Nanobody design against a DUF2384 domain-containing protein

The target is a DUF2384 domain-containing protein, or possibly one domain of it: MSWEDLDDPTPPDVRGTAQQREDLAKLCLRVFGTEEGKKLLQWLQDMYVNVPIAVPGTDSSHAYYAEGCRNVVRDIMARINQARNL

The starting binder is a nanobody (VHH): QVQLQESGGGLVQAGGSLRVSCAASGRYSGLTDRAWFRQAPGKEREFLAAMLTDGTAKYGDSVRGRFTISRDYAKNSVDLQLDGLRPEDTAVYYCAAYDFLKGPLREEDADYWGQGTQVTVSS

Predicted complex (target, then binder):
């Protein structure tokens, strides 16, 4: 992925072609399938996924923020799973 | 490496509910896909449900609509809520886990198994 993709004169509703989604999924598999990548992914999971969403003494905006952070890591895992099926 | 512990089994009346849990521990245990199987006496193991690392849930046809799989991230557990239980649901319920990047979630491909928890449904 590069900044050139943002400057591409393609139609405005392109959020990623099937090929672009496939390329990103393969990249995620290649990076996170290494031993170093597994360690990093486990660290991300521990920091953002394996934590309580509703922390006692905090309001609901904290829960929404925490869920957003968790979803970033889940998206990475989803890309990896897509690549496993290619 | 990865250790699995099932809990929550027991005796329940027909029409009742139970929740079985599969807690995982060990290195990279949070990166495993988890699945629930069951085995009644004299029968082959039957796939019930799976929870992938990305939060995707999959269900076997025989239990669709009655069983609900969920993940407790803080406990690193994958739970199966068993509703509308019938005497034919009587079996040992097993948790299976698959190493990171393992292929299809077939019984023969599971890398780790729990010891099982007995569910008995009386009429």
């Amino acid at each position: 992925m590069s900044w050139e993709d943002l400057d591409d004169p393609t139609p405005p509703d392109v959020r990623g072609t099937a090929q672009q989604r496939e390329d990103l999924a393969k990249l995620c598999l290649r990076v996170f399938g290494t031993e170093e990548g597994k360690k990093l992914l486990q660290w991300l999971q521990d920091m953002y996924v394996n934590v309580p969403i509703a922390v006692p003494g905090t309001d609901s905006s904290h829960a929404y923020y925490a869920e957003g952070c968790r979803n970033v890591v889940r998206d990475i895992m989803a890309r990896i799973n897509q690549a496993r099926n290619l | 490496q990865v250790q699995l512990q099932e809990s929550g089994g027991g005796l329940v009346q027909a029409g009742g509910s139970l929740r079985v849990s599969c807690a995982a521990s060990g290195r990279y245990s949070g990166l495993t896909d988890r699945a629930w199987f069951r085995q009644a006496p004299g029968k082959e193991r039957e796939f019930l449900a799976a929870m992938l690392t990305d939060g995707t849930a999959k269900y076997g046809d025989s239990v669709r609509g009655r069983f609900t799989i969920s993940r407790d991230y803080a406990k690193n557990s994958v739970d199966l809520q068993l509703d509308g239980l019938r005497p034919e649901d009587t079996a040992v319920y097993y948790c299976a886990a698959y190493d990171f990047l393992k292929g299809p979630l077939r019984e023969e491909d599971a890398d780790y198994w729990g010891q099982g928890t007995q569910v008995t449904v009386s009429s």

The site is largely helical. Binder CDR1 lies along the target's Glu35 to Gln45, CDR2 meets Met77, Ala78 and Asn81, and CDR3 reaches Leu29, Lys38, Leu41, Ile80 and Arg84. Framework Tyr73 rests on target Val49 and Arg74. Residues are numbered sequentially along each chain, not by an antibody scheme.

All structures and binding changes here come from computer prediction, not measurement. Each step makes one mutation in the binder and is compared with the baseline, the best design up to that point.

Step 1 changes Tyr28 to Arg in CDR1. The tyrosine hydrogen bonds to target Glu35 and lies against Lys38, Lys39 and Gln42. Predicted affinity falls, and the variant has no reliable docked position. Arginine probably replaces the ring's flat surface poorly, and it brings positive charge toward two lysines.

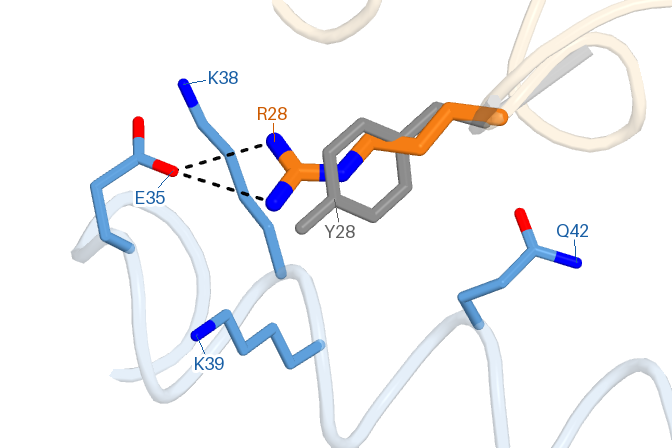
Tyr28 to Arg near target Glu35, Lys38, Lys39 and Gln42, with the old side chain gray, the new one orange and target residues blue. Only one of the repeated predictions is pictured each time, with dashes for its possible hydrogen bonds; a bond that most other predictions lack is treated as absent in the text.

Step 2 takes Gly30 to Leu, where the CDR1 backbone hydrogen bonds to target Gln45. The mutation comes out behind in the prediction, with an uncertain binding mode. A side chain may crowd this close approach or restrict a bend that glycine allows.

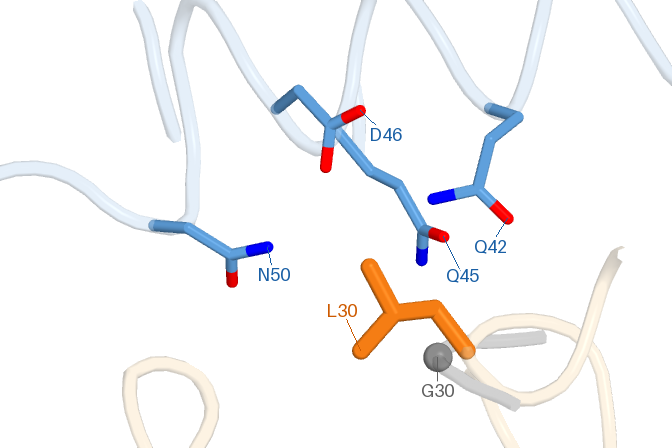
Gly30 to Leu, with target Gln42, Gln45, Asp46 and Asn50.

Step 3 mutates Arg27 to Ile. This CDR1 arginine forms a salt bridge with target Glu35 but also sits near the positive Lys39. Predicted affinity holds about level. Isoleucine makes no lasting contact, while the backbone of binder Phe100 gains a hydrogen bond to target Arg84. Losing an attraction and a repulsion together may roughly cancel. Arg27 stays.

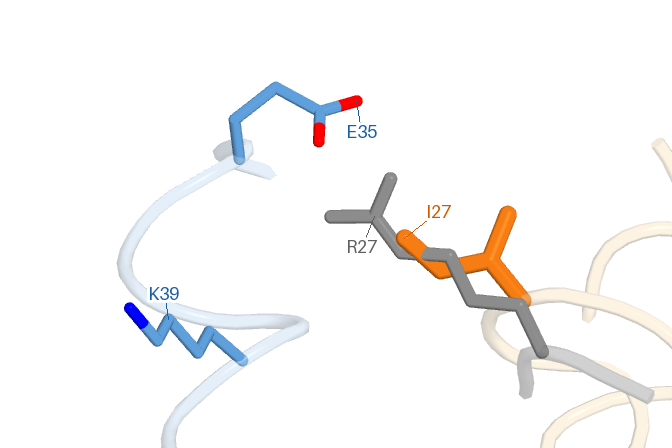
Arg27 to Ile, with target Glu35 and Lys39.

Step 4 changes Lys102 to Ser in CDR3, where the lysine only grazes target Arg84. The modelled interface is essentially unchanged. Serine is just as peripheral, suggesting that this side chain matters little, and the baseline keeps lysine.

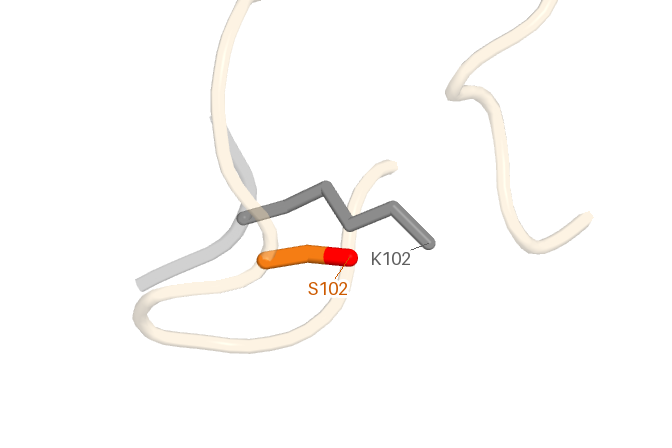
Lys102 to Ser, with no target residue near enough to draw.

In step 5, Leu31 to Ala shortens a CDR1 side chain that rests on target Leu41. The modelled interface deteriorates sharply, and the binder cannot be placed with confidence. A single methyl group probably cannot fill the space beside the target's leucine.

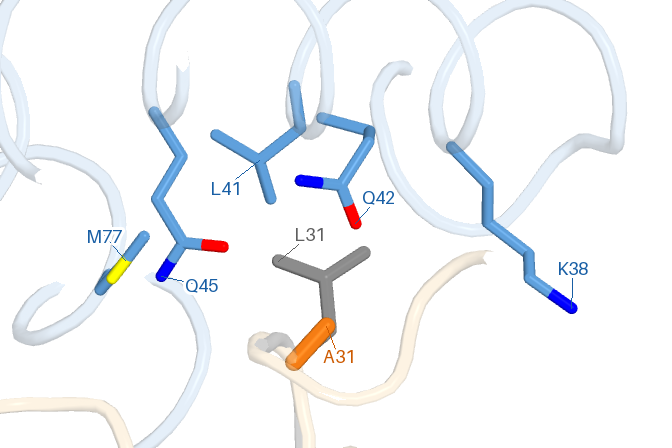
Leu31 to Ala, laid onto the baseline pose, with target Lys38, Leu41, Gln42, Gln45 and Met77.

Step 6 changes Tyr28 to Met, replacing the ring that contacts target Glu35, Lys38, Lys39 and Gln42. Predicted affinity falls steeply, with no dependable pose. Methionine is uncharged, so repulsion cannot be the general explanation at this position. The missing ring or its hydroxyl is the likelier cause.

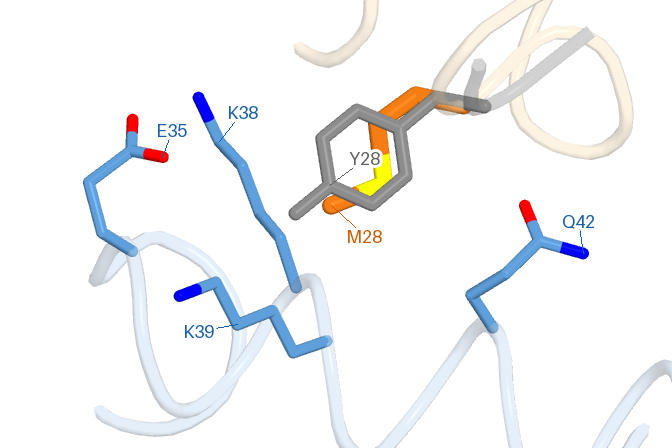
Tyr28 to Met, with target Glu35, Lys38, Lys39 and Gln42.

Step 7 takes Gly30 to Tyr, at the backbone contact with target Gln45. The variant comes out behind in the prediction and its placement is uncertain. Aromatic and aliphatic bulk fare alike here, consistent with a tight spot or a loop shape that needs glycine.

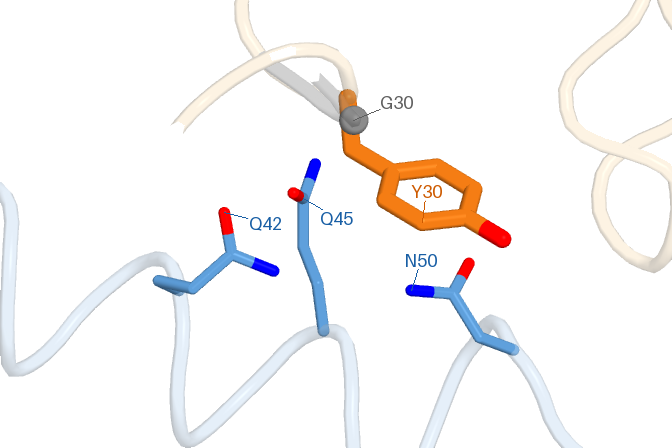
Gly30 to Tyr, with target Gln42, Gln45 and Asn50.

Step 8 mutates Asp54 to Thr. This CDR2 aspartate lies against target Met77 and Ala78 and hydrogen bonds to Asn81. Predicted affinity stays much the same. Threonine touches Arg74 and Met77, with a backbone hydrogen bond to Arg74. Binder Tyr73 gains contact with target Asn50, while Tyr28 leaves Gln42 and Asp33 loses its salt bridge to Arg84. The gains and losses appear to balance, and Asp54 remains.

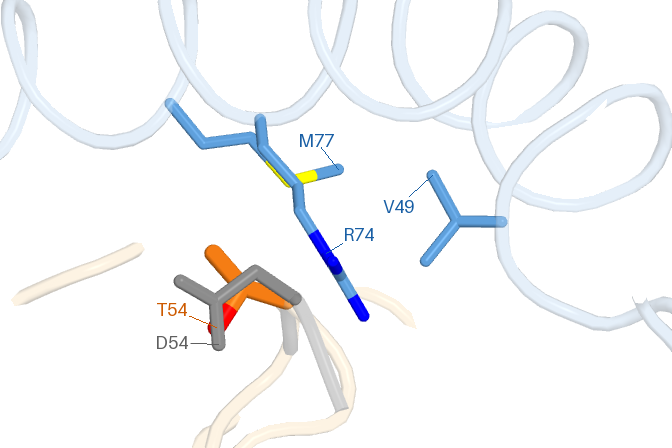
Asp54 to Thr, with the old binder laid onto the new pose, beside target Val49, Arg74 and Met77.

Step 9 changes Ser29 to Gly in CDR1, where the serine just brushes target Gln42. The prediction hardly moves. Glycine has no consistent contact, so the serine seems to contribute little, though it stays in the baseline.

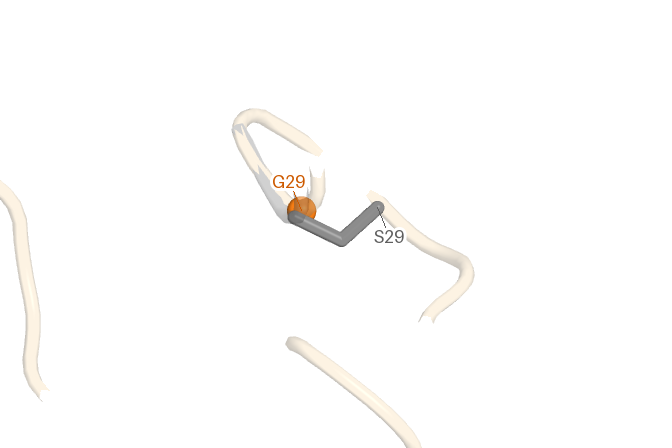
Ser29 to Gly, with no target residue within drawing range.

Step 10 takes Gly55 to Asp, at a CDR2 position with no regular target contact. Predicted affinity rises. The aspartate forms a salt bridge with target Arg74, and binder Leu31 gains contact with Gln45. The likely benefit is a new charge pair made without giving up an existing interaction. Asp55 joins the baseline.

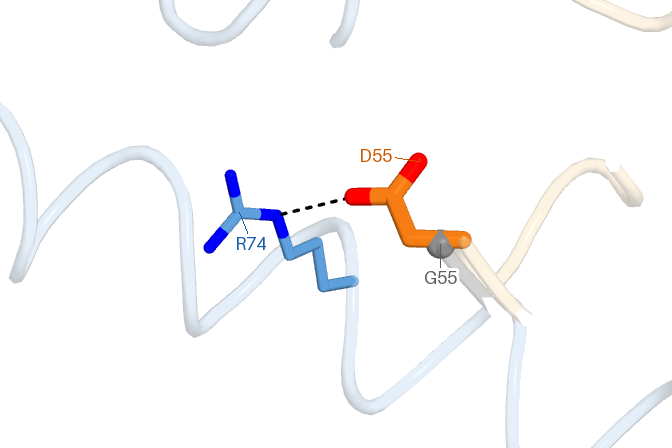
Gly55 to Asp, with target Arg74.

Step 11 mutates Phe100 to Tyr in CDR3, where the ring sits against target Lys38, Leu41 and Ile80. The modelled interface improves. Tyrosine keeps the Lys38 and Leu41 contacts and hydrogen bonds to the backbone of target Phe32, so its hydroxyl probably anchors a ring that already fits. Binder Leu31 picks up Gln42, while Arg27 and Tyr28 lose their links to Glu35, which suggests those are dispensable. Tyr100 is carried forward.

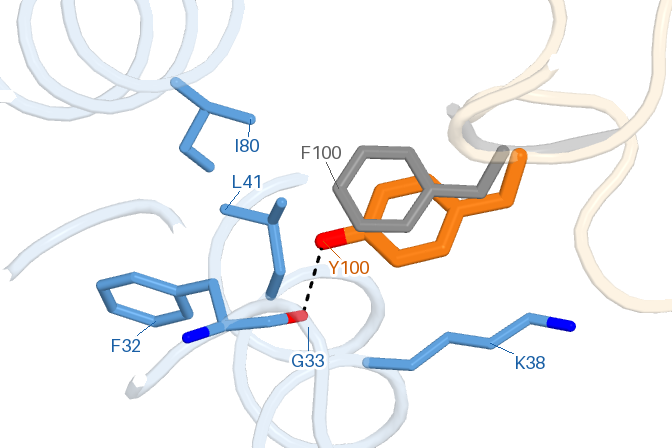
Phe100 to Tyr, with target Phe32, Gly33, Lys38, Leu41 and Ile80.

Step 12 changes Leu31 to Asn. The leucine now touches target Leu41 and Gln42. The variant comes out far behind in the prediction, without a trustworthy pose. Asparagine resembles leucine in outline, but its polar amide is probably a poor partner for Leu41.

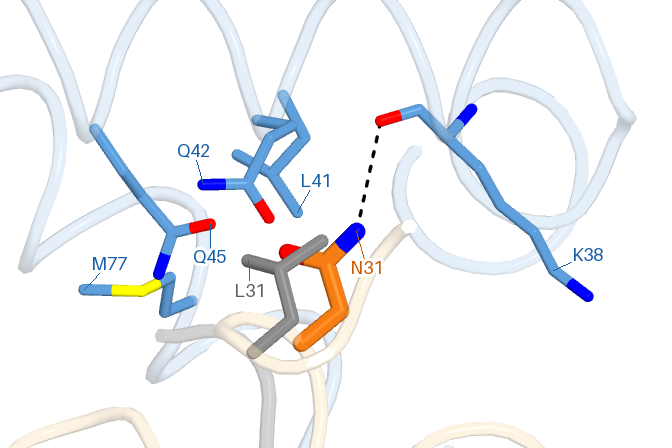
Leu31 to Asn, with target Lys38, Leu41, Gln42, Gln45 and Met77.

In step 13, Tyr28 to Leu replaces a ring that lies on target Lys38, Lys39 and Gln42. Predicted affinity falls a long way, and the docking becomes uncertain. This baseline already lacks the hydrogen bond to Glu35, so the result points to the broad aromatic face as what arginine, methionine and leucine all fail to supply.

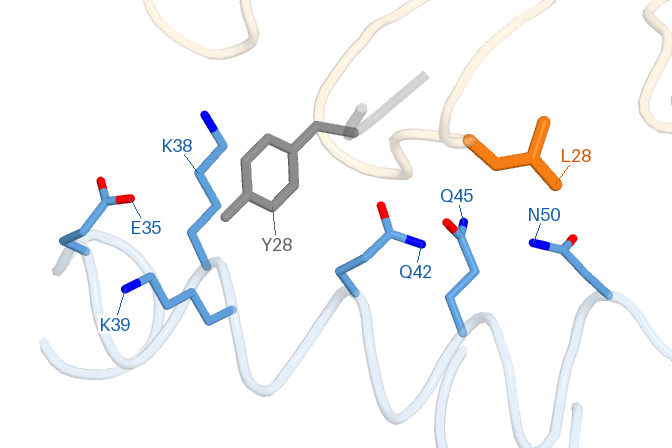
Tyr28 to Leu, laid onto the baseline pose, with target Glu35, Lys38, Lys39, Gln42, Gln45 and Asn50.

Step 14 takes Thr53 to Ala in CDR2, where the threonine lightly touches target Met77 and Asn81. The two designs come out about even in the prediction. Alanine still skims Met77, binder Tyr28 regains its hydrogen bond to Glu35, and Leu31 trades Gln42 for Met77. These shifts seem to amount to little, and Thr53 is retained.

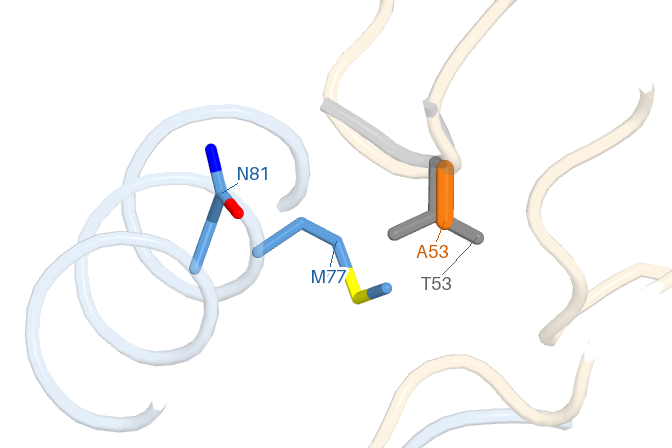
Thr53 to Ala, with target Met77 and Asn81.

Step 15 changes Leu31 to Gly, removing the side chain that meets target Leu41 and Gln42. The modelled interface deteriorates badly, and no clear binding mode emerges. As with alanine, lost nonpolar packing is the likely cause, perhaps compounded by a looser loop.

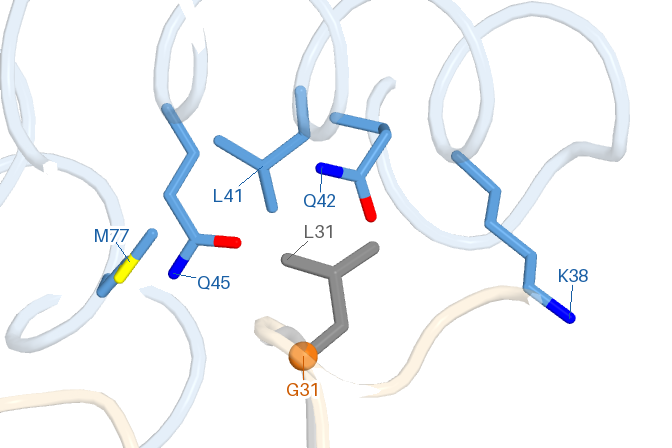
Leu31 to Gly, laid onto the baseline pose, with target Lys38, Leu41, Gln42, Gln45 and Met77.

Step 16 mutates Leu31 to Ile, putting an isomer at the same contact with target Leu41 and Gln42. Predicted affinity falls sharply. Isoleucine touches both residues as well as Gln45 and Met77, so the contacts do not explain the loss. Its branch next to the backbone may suit the loop poorly, implying that shape matters here along with hydrophobicity.

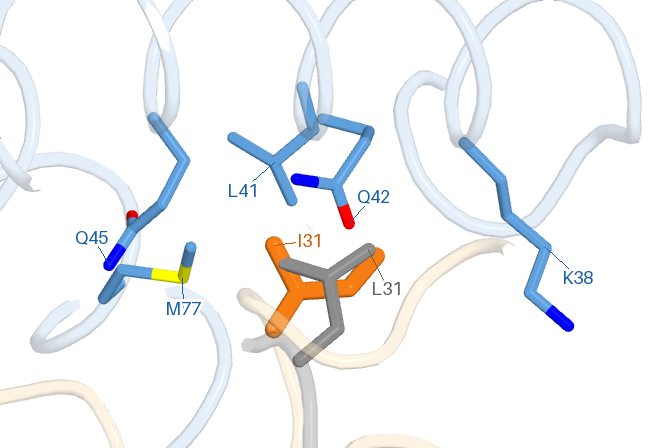
Leu31 to Ile, with target Lys38, Leu41, Gln42, Gln45 and Met77.

Step 17 takes Leu101 to Tyr in CDR3, where the leucine rests on target Leu29. The mutation comes out far behind in the prediction. Tyrosine reaches Leu29, Gly33 and Lys38, and binder Tyr28 re-engages Glu35. The added contacts give no clear reason for the drop, although the larger ring may be awkward to fit beside Tyr100.

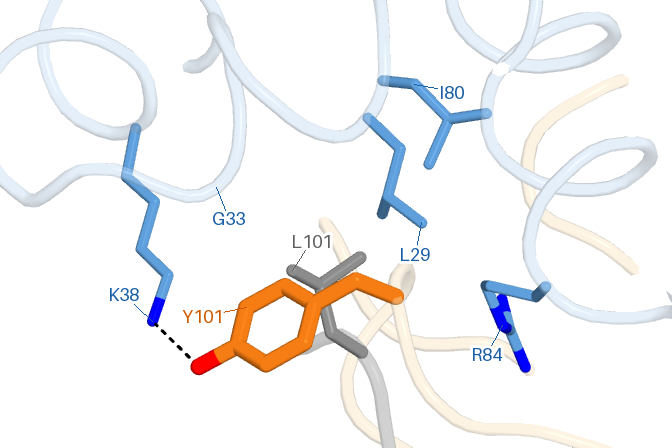
Leu101 to Tyr, with target Leu29, Gly33, Lys38, Ile80 and Arg84.

Step 18 changes Asp33 to His, replacing the CDR1 aspartate that forms a salt bridge with target Arg84. The modelled interface improves greatly. Histidine lies against target Leu86, and the backbone hydrogen bond to Arg84 passes from binder Lys102 to Leu101. Ring packing on a nonpolar residue, perhaps with a better seated CDR3, appears to be worth more than the charge pair. His33 enters the baseline.

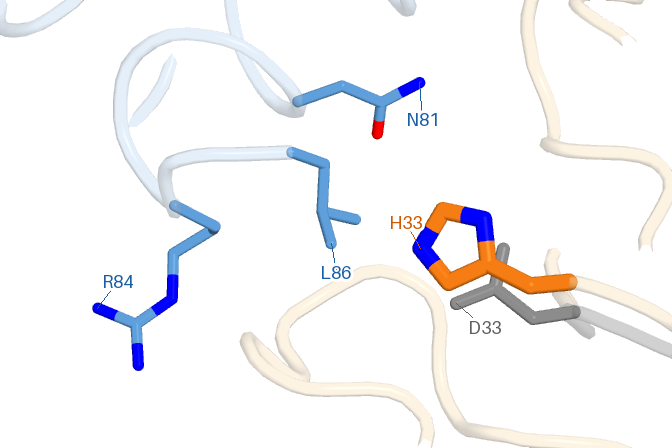
Asp33 to His, with target Asn81, Arg84 and Leu86.

The best design overall combines Gly55 to Asp, Phe100 to Tyr and Asp33 to His. It comes out far ahead of the start in the prediction, with a confidently modelled interface: QVQLQESGGGLVQAGGSLRVSCAASGRYSGLTHRAWFRQAPGKEREFLAAMLTDDTAKYGDSVRGRFTISRDYAKNSVDLQLDGLRPEDTAVYYCAAYDYLKGPLREEDADYWGQGTQVTVSS

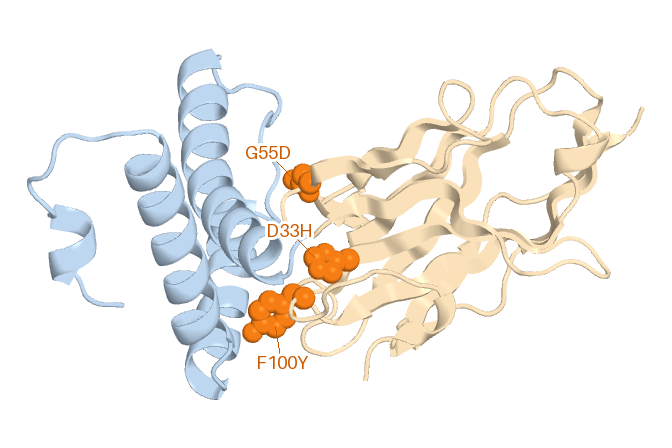
The whole final complex, with the target pale blue, the binder pale orange and side chains that differ from the start as orange spheres.

For this target, the predictions favor a binder that covers the helix bearing Lys38, Leu41, Gln42 and Gln45 with an aromatic ring at position 28, glycine at 30 and specifically leucine at 31. They favor tyrosine at 100, combining nonpolar packing with a hydrogen bond to the target's Phe32 backbone, and leucine over tyrosine at 101. Toward the target's C-terminal end, the preferred side chains are aspartate at 55 facing Arg74 and histidine at 33 against Leu86.

Binder positions 27, 29, 53, 54 and 102 each tolerate the one substitution tried. The predictions argue against removing the ring at 28, adding bulk at 30 or 101, and making 31 smaller, polar or branched near the backbone. They also give no reason to protect every salt bridge or simply accumulate contacts, since a side chain's fit appears to count for more than how many target residues it touches.